# Reading a Nanobody Interface on Bacterial Glutaredoxin

A cysteine, followed by a proline, a tyrosine and a second cysteine, marks the active site of glutaredoxin, a small redox protein. The target here is a bacterial glutaredoxin, and the binder is a nanobody covering that motif. Every structure and every outcome below is computed; no binding has been measured.

Target, glutaredoxin: MQPVTLYATATCPYCHRAEQLLAQKGVADVTLIRVDLDADARQRMVTVTGRRTVPQIFVGDTHVGGYDDLAALERAGKLDLLLAGA

Starting nanobody: QVQLVESGGGSVQAGGSLRLSCAASGRTDSIGIMAWFRQAPGKERENVAVIRWDDGDAYYAESVKGRFTISRDNAKNTVYLQMNSLKPEDTAVYYCAANDKRHSGDYSFDEYDYWGQGTQVTVSS

Modelled complex:
Amino acid sequence: MQPVTLYATATCPYCHRAEQLLAQKGVADVTLIRVDLDADARQRMVTVTGRRTVPQIFVGDTHVGGYDDLAALERAGKLDLLLAGA
Amino acid sequence: QVQLVESGGGSVQAGGSLRLSCAASGRTDSIGIMAWFRQAPGKERENVAVIRWDDGDAYYAESVKGRFTISRDNAKNTVYLQMNSLKPEDTAVYYCAANDKRHSGDYSFDEYDYWGQGTQVTVSS
Repeated sequence: MQPVTLYATATCPYCHRAEQLLAQKGVADVTLIRVDLDADARQRMVTVTGRRTVPQIFVGDTHVGGYDDLAALERAGKLDLLLAGA
Repeated sequence: QVQLVESGGGSVQAGGSLRLSCAASGRTDSIGIMAWFRQAPGKERENVAVIRWDDGDAYYAESVKGRFTISRDNAKNTVYLQMNSLKPEDTAVYYCAANDKRHSGDYSFDEYDYWGQGTQVTVSS
């Protein structure tokens, strides 16, 4: 099972939707990085992804994108494979 | 176009309560998310609470959880912020903001489409 990282804020509805989808897929440990509490983490998110919006989701080294991107992988039946390391 | 008008600000002693209102007009059927922000003098604007327009699910900053409640009235196109147990550090100009439905999937935490003019809240010790 690949590690999952989620950049998020407390008030972000789509961050909560991403957490819910990952839980439904059986992801037990999501590393949550609170960019509303940590300005250095916010800057690192922008540097690594080129995006200033949340959520930003990584599965292993793969940058999935935001919630719409995560949901698209699930609809295509590809999220399980990514989580498994395929 | 959406216009947002805040009301309900004022002065109150610490421990008191205020209720802010934000009336939306214009193309309100395009709204996906509404929010309250605040800005204290010399500080950056911060998101306080967010509500999803279609189902009313609410989300809060840690600093206000348990004290503030965001809610909506569908019939009036109005969002409220009930502020209880107010503290001097809650003193700020409070802004109502809204995003278009087309921003689904990614939340821009300081790039909202529509903003009100703000209402002052002052909490004295």

Residues are counted sequentially along each chain, not by an antibody scheme. The target's motif begins at C12, with P13 and Y14 beside it. Around it lie the target's arginines R17, R34, R42 and R52 and its acidic D36, D68 and D69. The nanobody reaches this surface with all three CDRs and some framework residues.

## 1. D106I and F109V

Both positions are in the binder's CDR3. D106 sits near the target's T53, V54, P55 and Y67 without firm contact, while F109 packs against T9, R42 and V54. What happens if both become branched aliphatics?

Computed binding goes down sharply, and the parent sequence stays. The model settles on no reliable placement for this mutant, so no new contacts can be read. The loss belongs to the pair; neither mutation can be singled out.

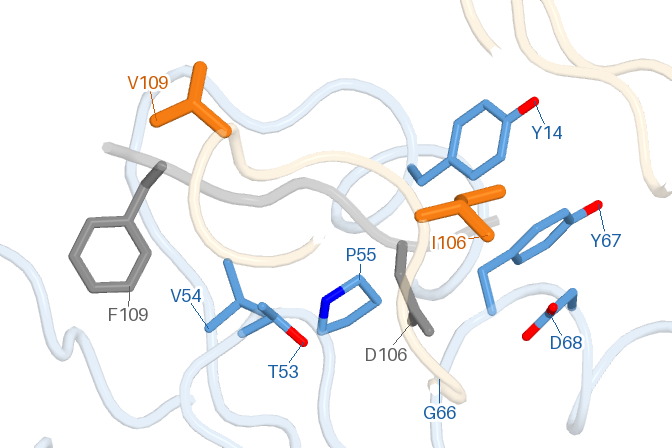
D106I and F109V near target residues T53, V54, P55 and Y67, with the old side chains gray, the new ones orange and the target blue. These views use one predicted model apiece and draw its polar contacts as dashes; some don't hold up in repeat predictions, and the text doesn't count them.

## 2. F109Y

F109 returns, again packed on the target's T9, R42 and V54. Does a hydroxyl on that ring matter?

Predicted affinity is essentially unchanged, so the parent sequence stays. Y109 still packs on T9 and R42 and gains a hydrogen bond to R42, but its packing on V54 is gone. The gain and the loss may roughly cancel.

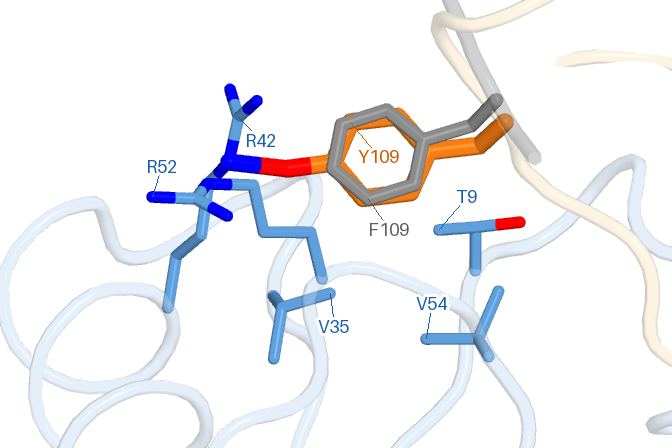
F109Y beside target residues T9, R42, R52 and V54.

## 3. G105N and Y107W

In CDR3, G105 lies close to the target's Y14, Y67 and D68. Y107 packs on C12 and P13, and its backbone hydrogen-bonds with that of V54. Can this stretch take a side chain at 105 and a larger ring at 107?

The mutant underperforms the parent sequence in silico, and neither mutation is kept. Its modelled placement is unreliable. Added bulk may be hard to fit here, though the pair doesn't show which mutation costs more.

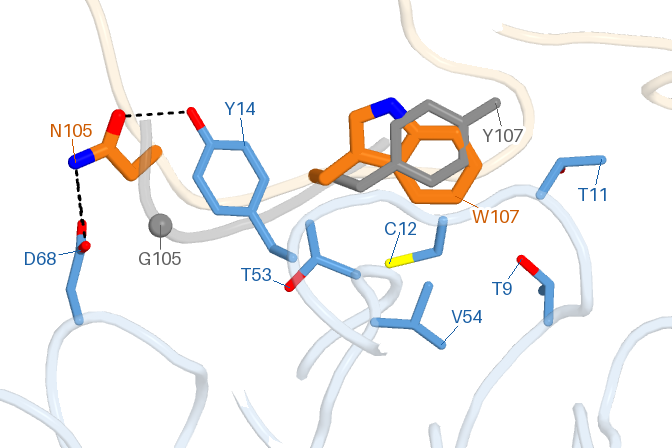
Y107W and G105N near target residues C12, Y14, V54 and D68.

## 4. S104N

S104, also in CDR3, packs on the target's Y14. Would a larger polar side chain do more?

The predicted effect is close to nil, and the parent sequence stays. N104 packs on Y14 just as S104 does, in keeping with the flat result.

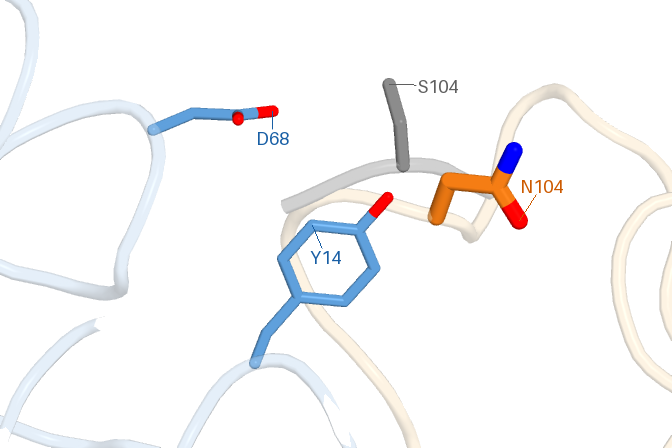
S104N beside target residues Y14 and D68.

## 5. F109Q

What if F109, with its packing on the target's T9, R42 and V54, becomes a polar, uncharged glutamine?

The predicted effect is negative, and the parent sequence stays. No dependable contacts can be read for Q109. Glutamine lacks the phenylalanine's greasy ring, which probably matters at a position that works by packing.

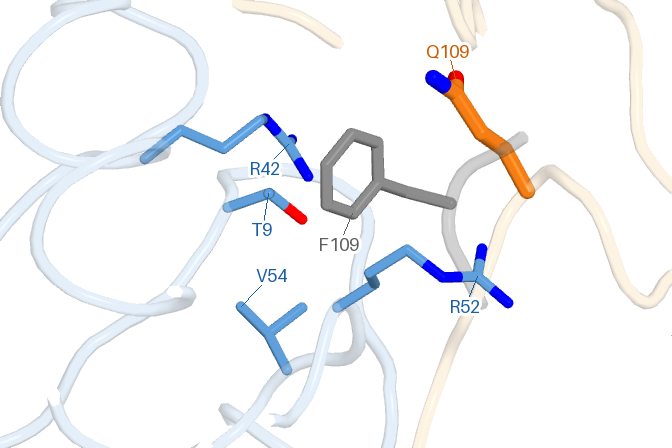
F109Q near target residues T9, R42, R52 and V54.

## 6. D106T and Y107N

D106 still hovers near T53, V54 and P55 of the target, and Y107 still packs on C12 and P13. What do two smaller, uncharged polar residues do in their place?

This mutant outperforms the parent sequence in silico, and both mutations are carried forward. T106 hydrogen-bonds to T53 and packs on V54 and P55. N107 gives up the ring's packing but keeps the backbone pairing with V54. Elsewhere, the binder's D55 forms a salt bridge with the target's R17, and the backbones of S104 and the target's D68 pair. The new T106 contacts may help, but the mutations are untested apart.

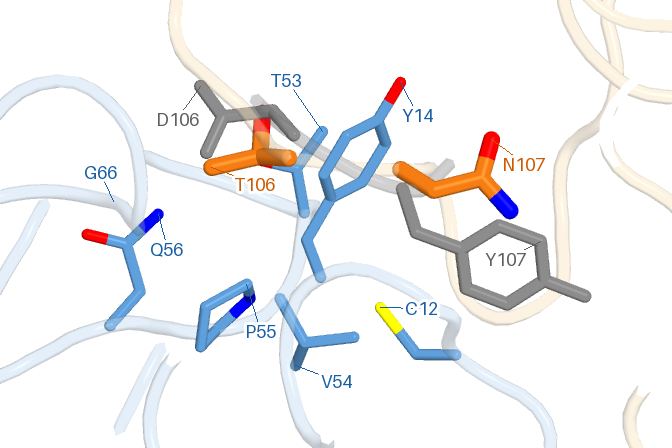
D106T and Y107N near target residues C12, Y14, T53, V54 and P55.

## 7. I33T and S104I

In the new parent sequence, I33 of CDR1 packs on the target's P13, and the backbone of S104 pairs with that of D68. What if the greasy residue turns polar and the polar one greasy?

Computed binding falls a long way, and both mutations are dropped. The mutant has no trustworthy placement. Isoleucine may sit poorly near acidic D68, but the loss can't be divided between the two positions.

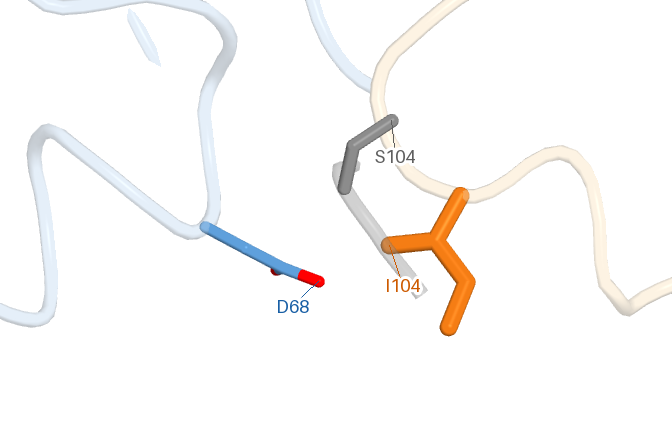
S104I laid onto the earlier design's pose, near target residue D68.

## 8. T106D and D110V

T106 holds T53 by a hydrogen bond and packs on V54 and P55; D110, further along CDR3, makes a salt bridge with the target's R52. What if aspartate returns at 106 while 110 loses its charge?

Predicted affinity is much lower, and the parent sequence stands. No pose is reliable enough to show new contacts. Valine cannot form a salt bridge with R52, a likely part of the cost, though T106D may contribute too.

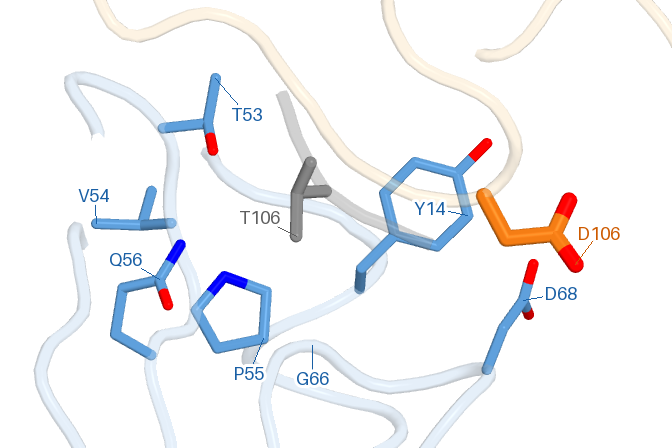
T106D laid onto the earlier design's pose, near target residues T53, V54, P55 and G66.

## 9. Y59I

Y59 in CDR2 packs on the target's T11, P13 and H16. Can an aliphatic side chain replace this ring?

The predicted effect is strongly negative, and the parent sequence stays. The model finds no convincing placement for the mutant. With only one mutation, the loss is Y59I's own; isoleucine is smaller and not aromatic, so it probably cannot cover the same three residues.

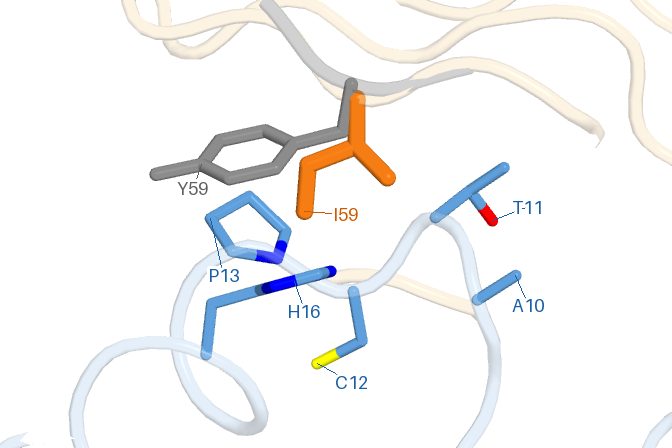
Y59I laid onto the earlier design's pose, near target residues T11, P13 and H16.

## 10. R52Y and S108Y

The binder's R52, in CDR2, packs on P13 and hydrogen-bonds to Y14, but sits near the target's R17, a like charge. S108 in CDR3 lies near the target's R52 and T53. What do two tyrosines do here?

The mutant falls far behind the parent sequence in silico, and neither mutation is kept. Its pose is not dependable. Removing the like charge isn't enough to rescue this pair, and the contacts don't say which tyrosine does the harm.

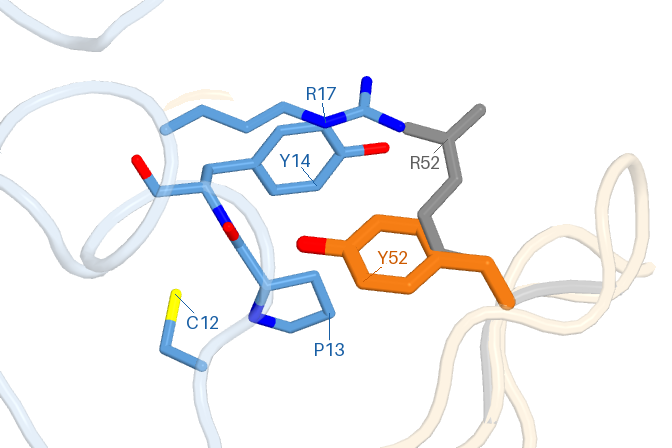
R52Y laid onto the earlier design's pose, near target residues P13, Y14 and R17.

## 11. S108L

Taken alone, does S108, close to the target's R52 and T53, gain from a greasy side chain?

Computed binding goes down, and the parent sequence stays. Yet L108 packs on R42, R52 and V54 of the target, and its backbone pairs with that of R52. The price may lie elsewhere: S104 and G105 lose their backbone hydrogen bonds to Y67 and D68. More packing at one residue doesn't guarantee a better interface.

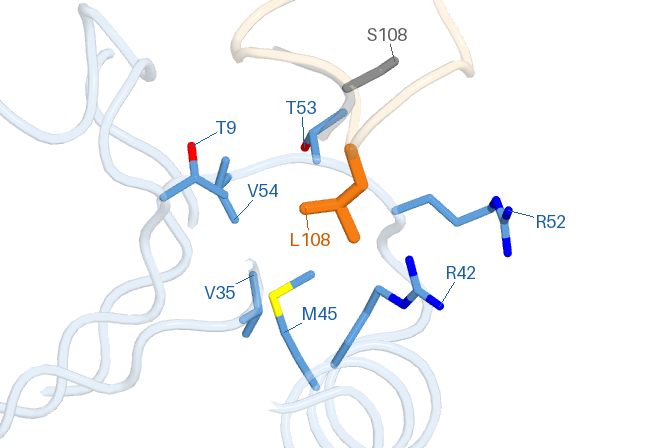
S108L near target residues R42, R52, T53 and V54.

## 12. R52E

The binder's R52 still packs on P13, hydrogen-bonds to Y14 and faces the like charge of the target's R17. What if its own charge is reversed?

Predicted affinity is higher, and E52 is carried forward. It keeps the packing on P13 and forms a salt bridge with R17. D55 loses its own salt bridge with R17, and the S104 pairing with D68 also goes. Replacing repulsion with attraction is the likely gain.

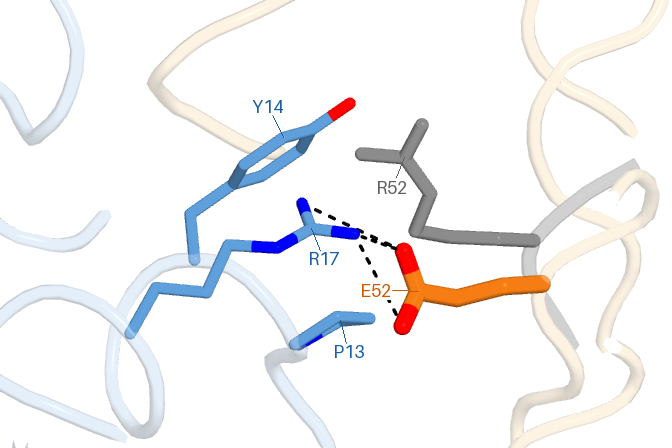
R52E near target residues P13, Y14 and R17.

## 13. N99E

N99 lies at the start of CDR3 and has no steady contact with the target. Can a negative charge there matter?

The predicted effect is positive, and E99 joins the parent sequence. It makes no steady target contact either, so the contacts don't explain the gain.

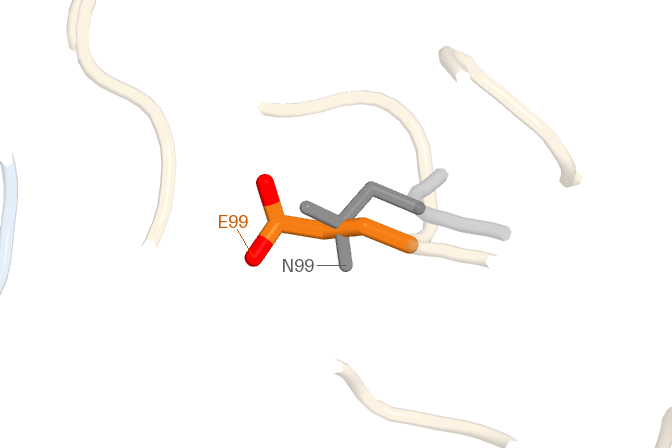
N99E, with no target residue close enough to be drawn.

## 14. F109E

F109 now packs on the target's T9, V35, D36 and R42, and its backbone pairs with that of R52. With arginines so near, does glutamate suit this position?

Computed binding drops heavily, and the parent sequence stays. E109 keeps no steady target contact, and the binder's E44 loses its salt bridge with R42, although I33 regains packing on P13. A charged side chain probably cannot replace the greasy packing, even with arginines nearby.

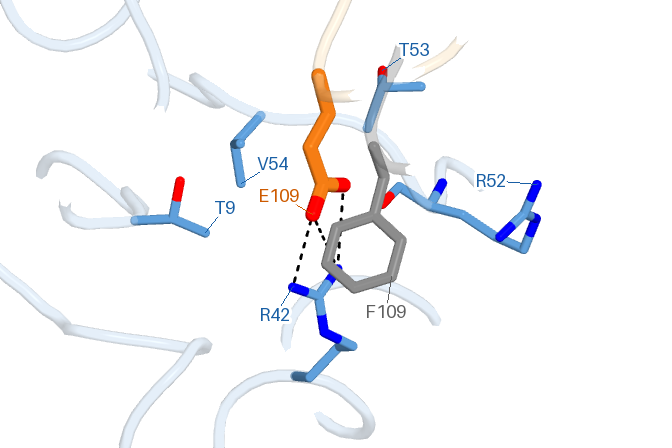
F109E, with the old binder laid onto the new pose, near target residues T9, R42, R52 and V54.

## 15. N107R

N107 packs on the target's Y14 and keeps its backbone pairing with V54. What does a long, positively charged side chain do there?

The mutant underperforms the parent sequence in silico, and N107 stays. R107 retains both contacts, while neighboring T106 loses its packing on T53. That is a small clue, not a full explanation.

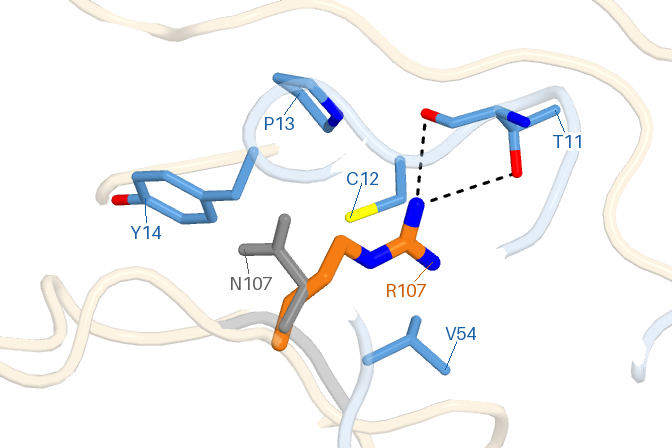
N107R near target residues C12, P13, Y14 and V54.

## 16. S104D and F109L

S104 now sits near G66, Y67, D68 and D69 of the target without firm contact. F109 packs on T9, V35, D36 and R42. What if 104 gains a negative charge and 109 trades its ring for leucine?

Predicted affinity is higher, and both mutations are carried forward. L109 packs on R42, R52 and V54 and keeps the backbone pairing with R52. D104 gains no firm contact, and its acidic neighbors offer no obvious reason for a benefit. The credit stays with the pair.

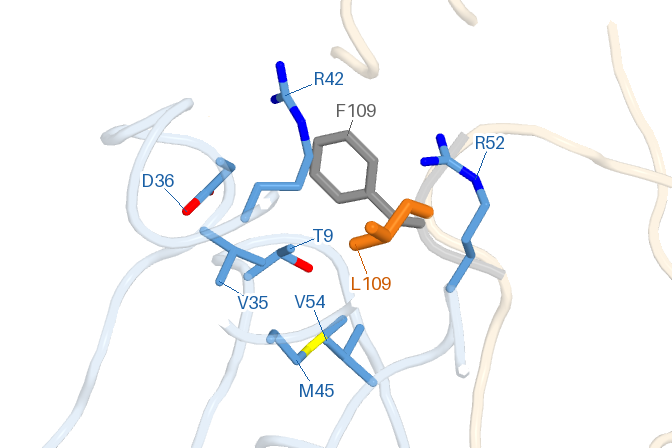
F109L near target residues T9, R42, R52 and V54.

## The best design

The last mutant is the best overall, predicted to be far better than the starting nanobody. It carries R52E, N99E, S104D, D106T, Y107N and F109L.

Final nanobody: QVQLVESGGGSVQAGGSLRLSCAASGRTDSIGIMAWFRQAPGKERENVAVIEWDDGDAYYAESVKGRFTISRDNAKNTVYLQMNSLKPEDTAVYYCAAEDKRHDGTNSLDEYDYWGQGTQVTVSS

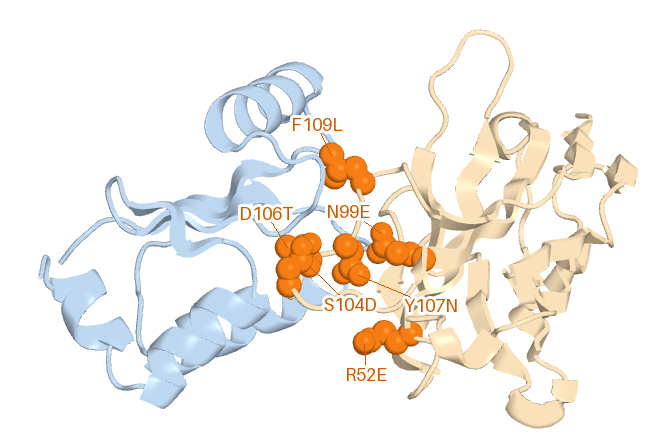
The whole final complex, with the target pale blue, the binder pale orange and the side chains that differ from the start shown as orange spheres.

## What this target wants from a binder

Around T11 and P13 of the target, the predictions favor a snug CDR2 surface. Y59 should stay aromatic, since isoleucine costs much, while V50 and N47 add untested contacts with T11. At binder position 52, a negative charge facing R17 is favored over a positive one.

In CDR3, position 109 favors a greasy side chain: phenylalanine and tyrosine score alike, leucine appears in the best pair, and glutamine and glutamate both lose. Threonine at 106 and asparagine at 107 succeed together; arginine at 107 doesn't. Serine at 108 is preferred to leucine. G105 is best left alone, though its one mutation came with another. At 104, asparagine is neutral and aspartate is part of a winning pair, so its own value is open.

Acidic residues suit the target's arginines where they form salt bridges: D110 and E111 with R52, E44 with R42, and E62 with R34. Only D110 was changed, and not alone. The predictions advise against assuming that any acid near an arginine will help, as position 109 shows, or that extra packing always pays, as position 108 shows.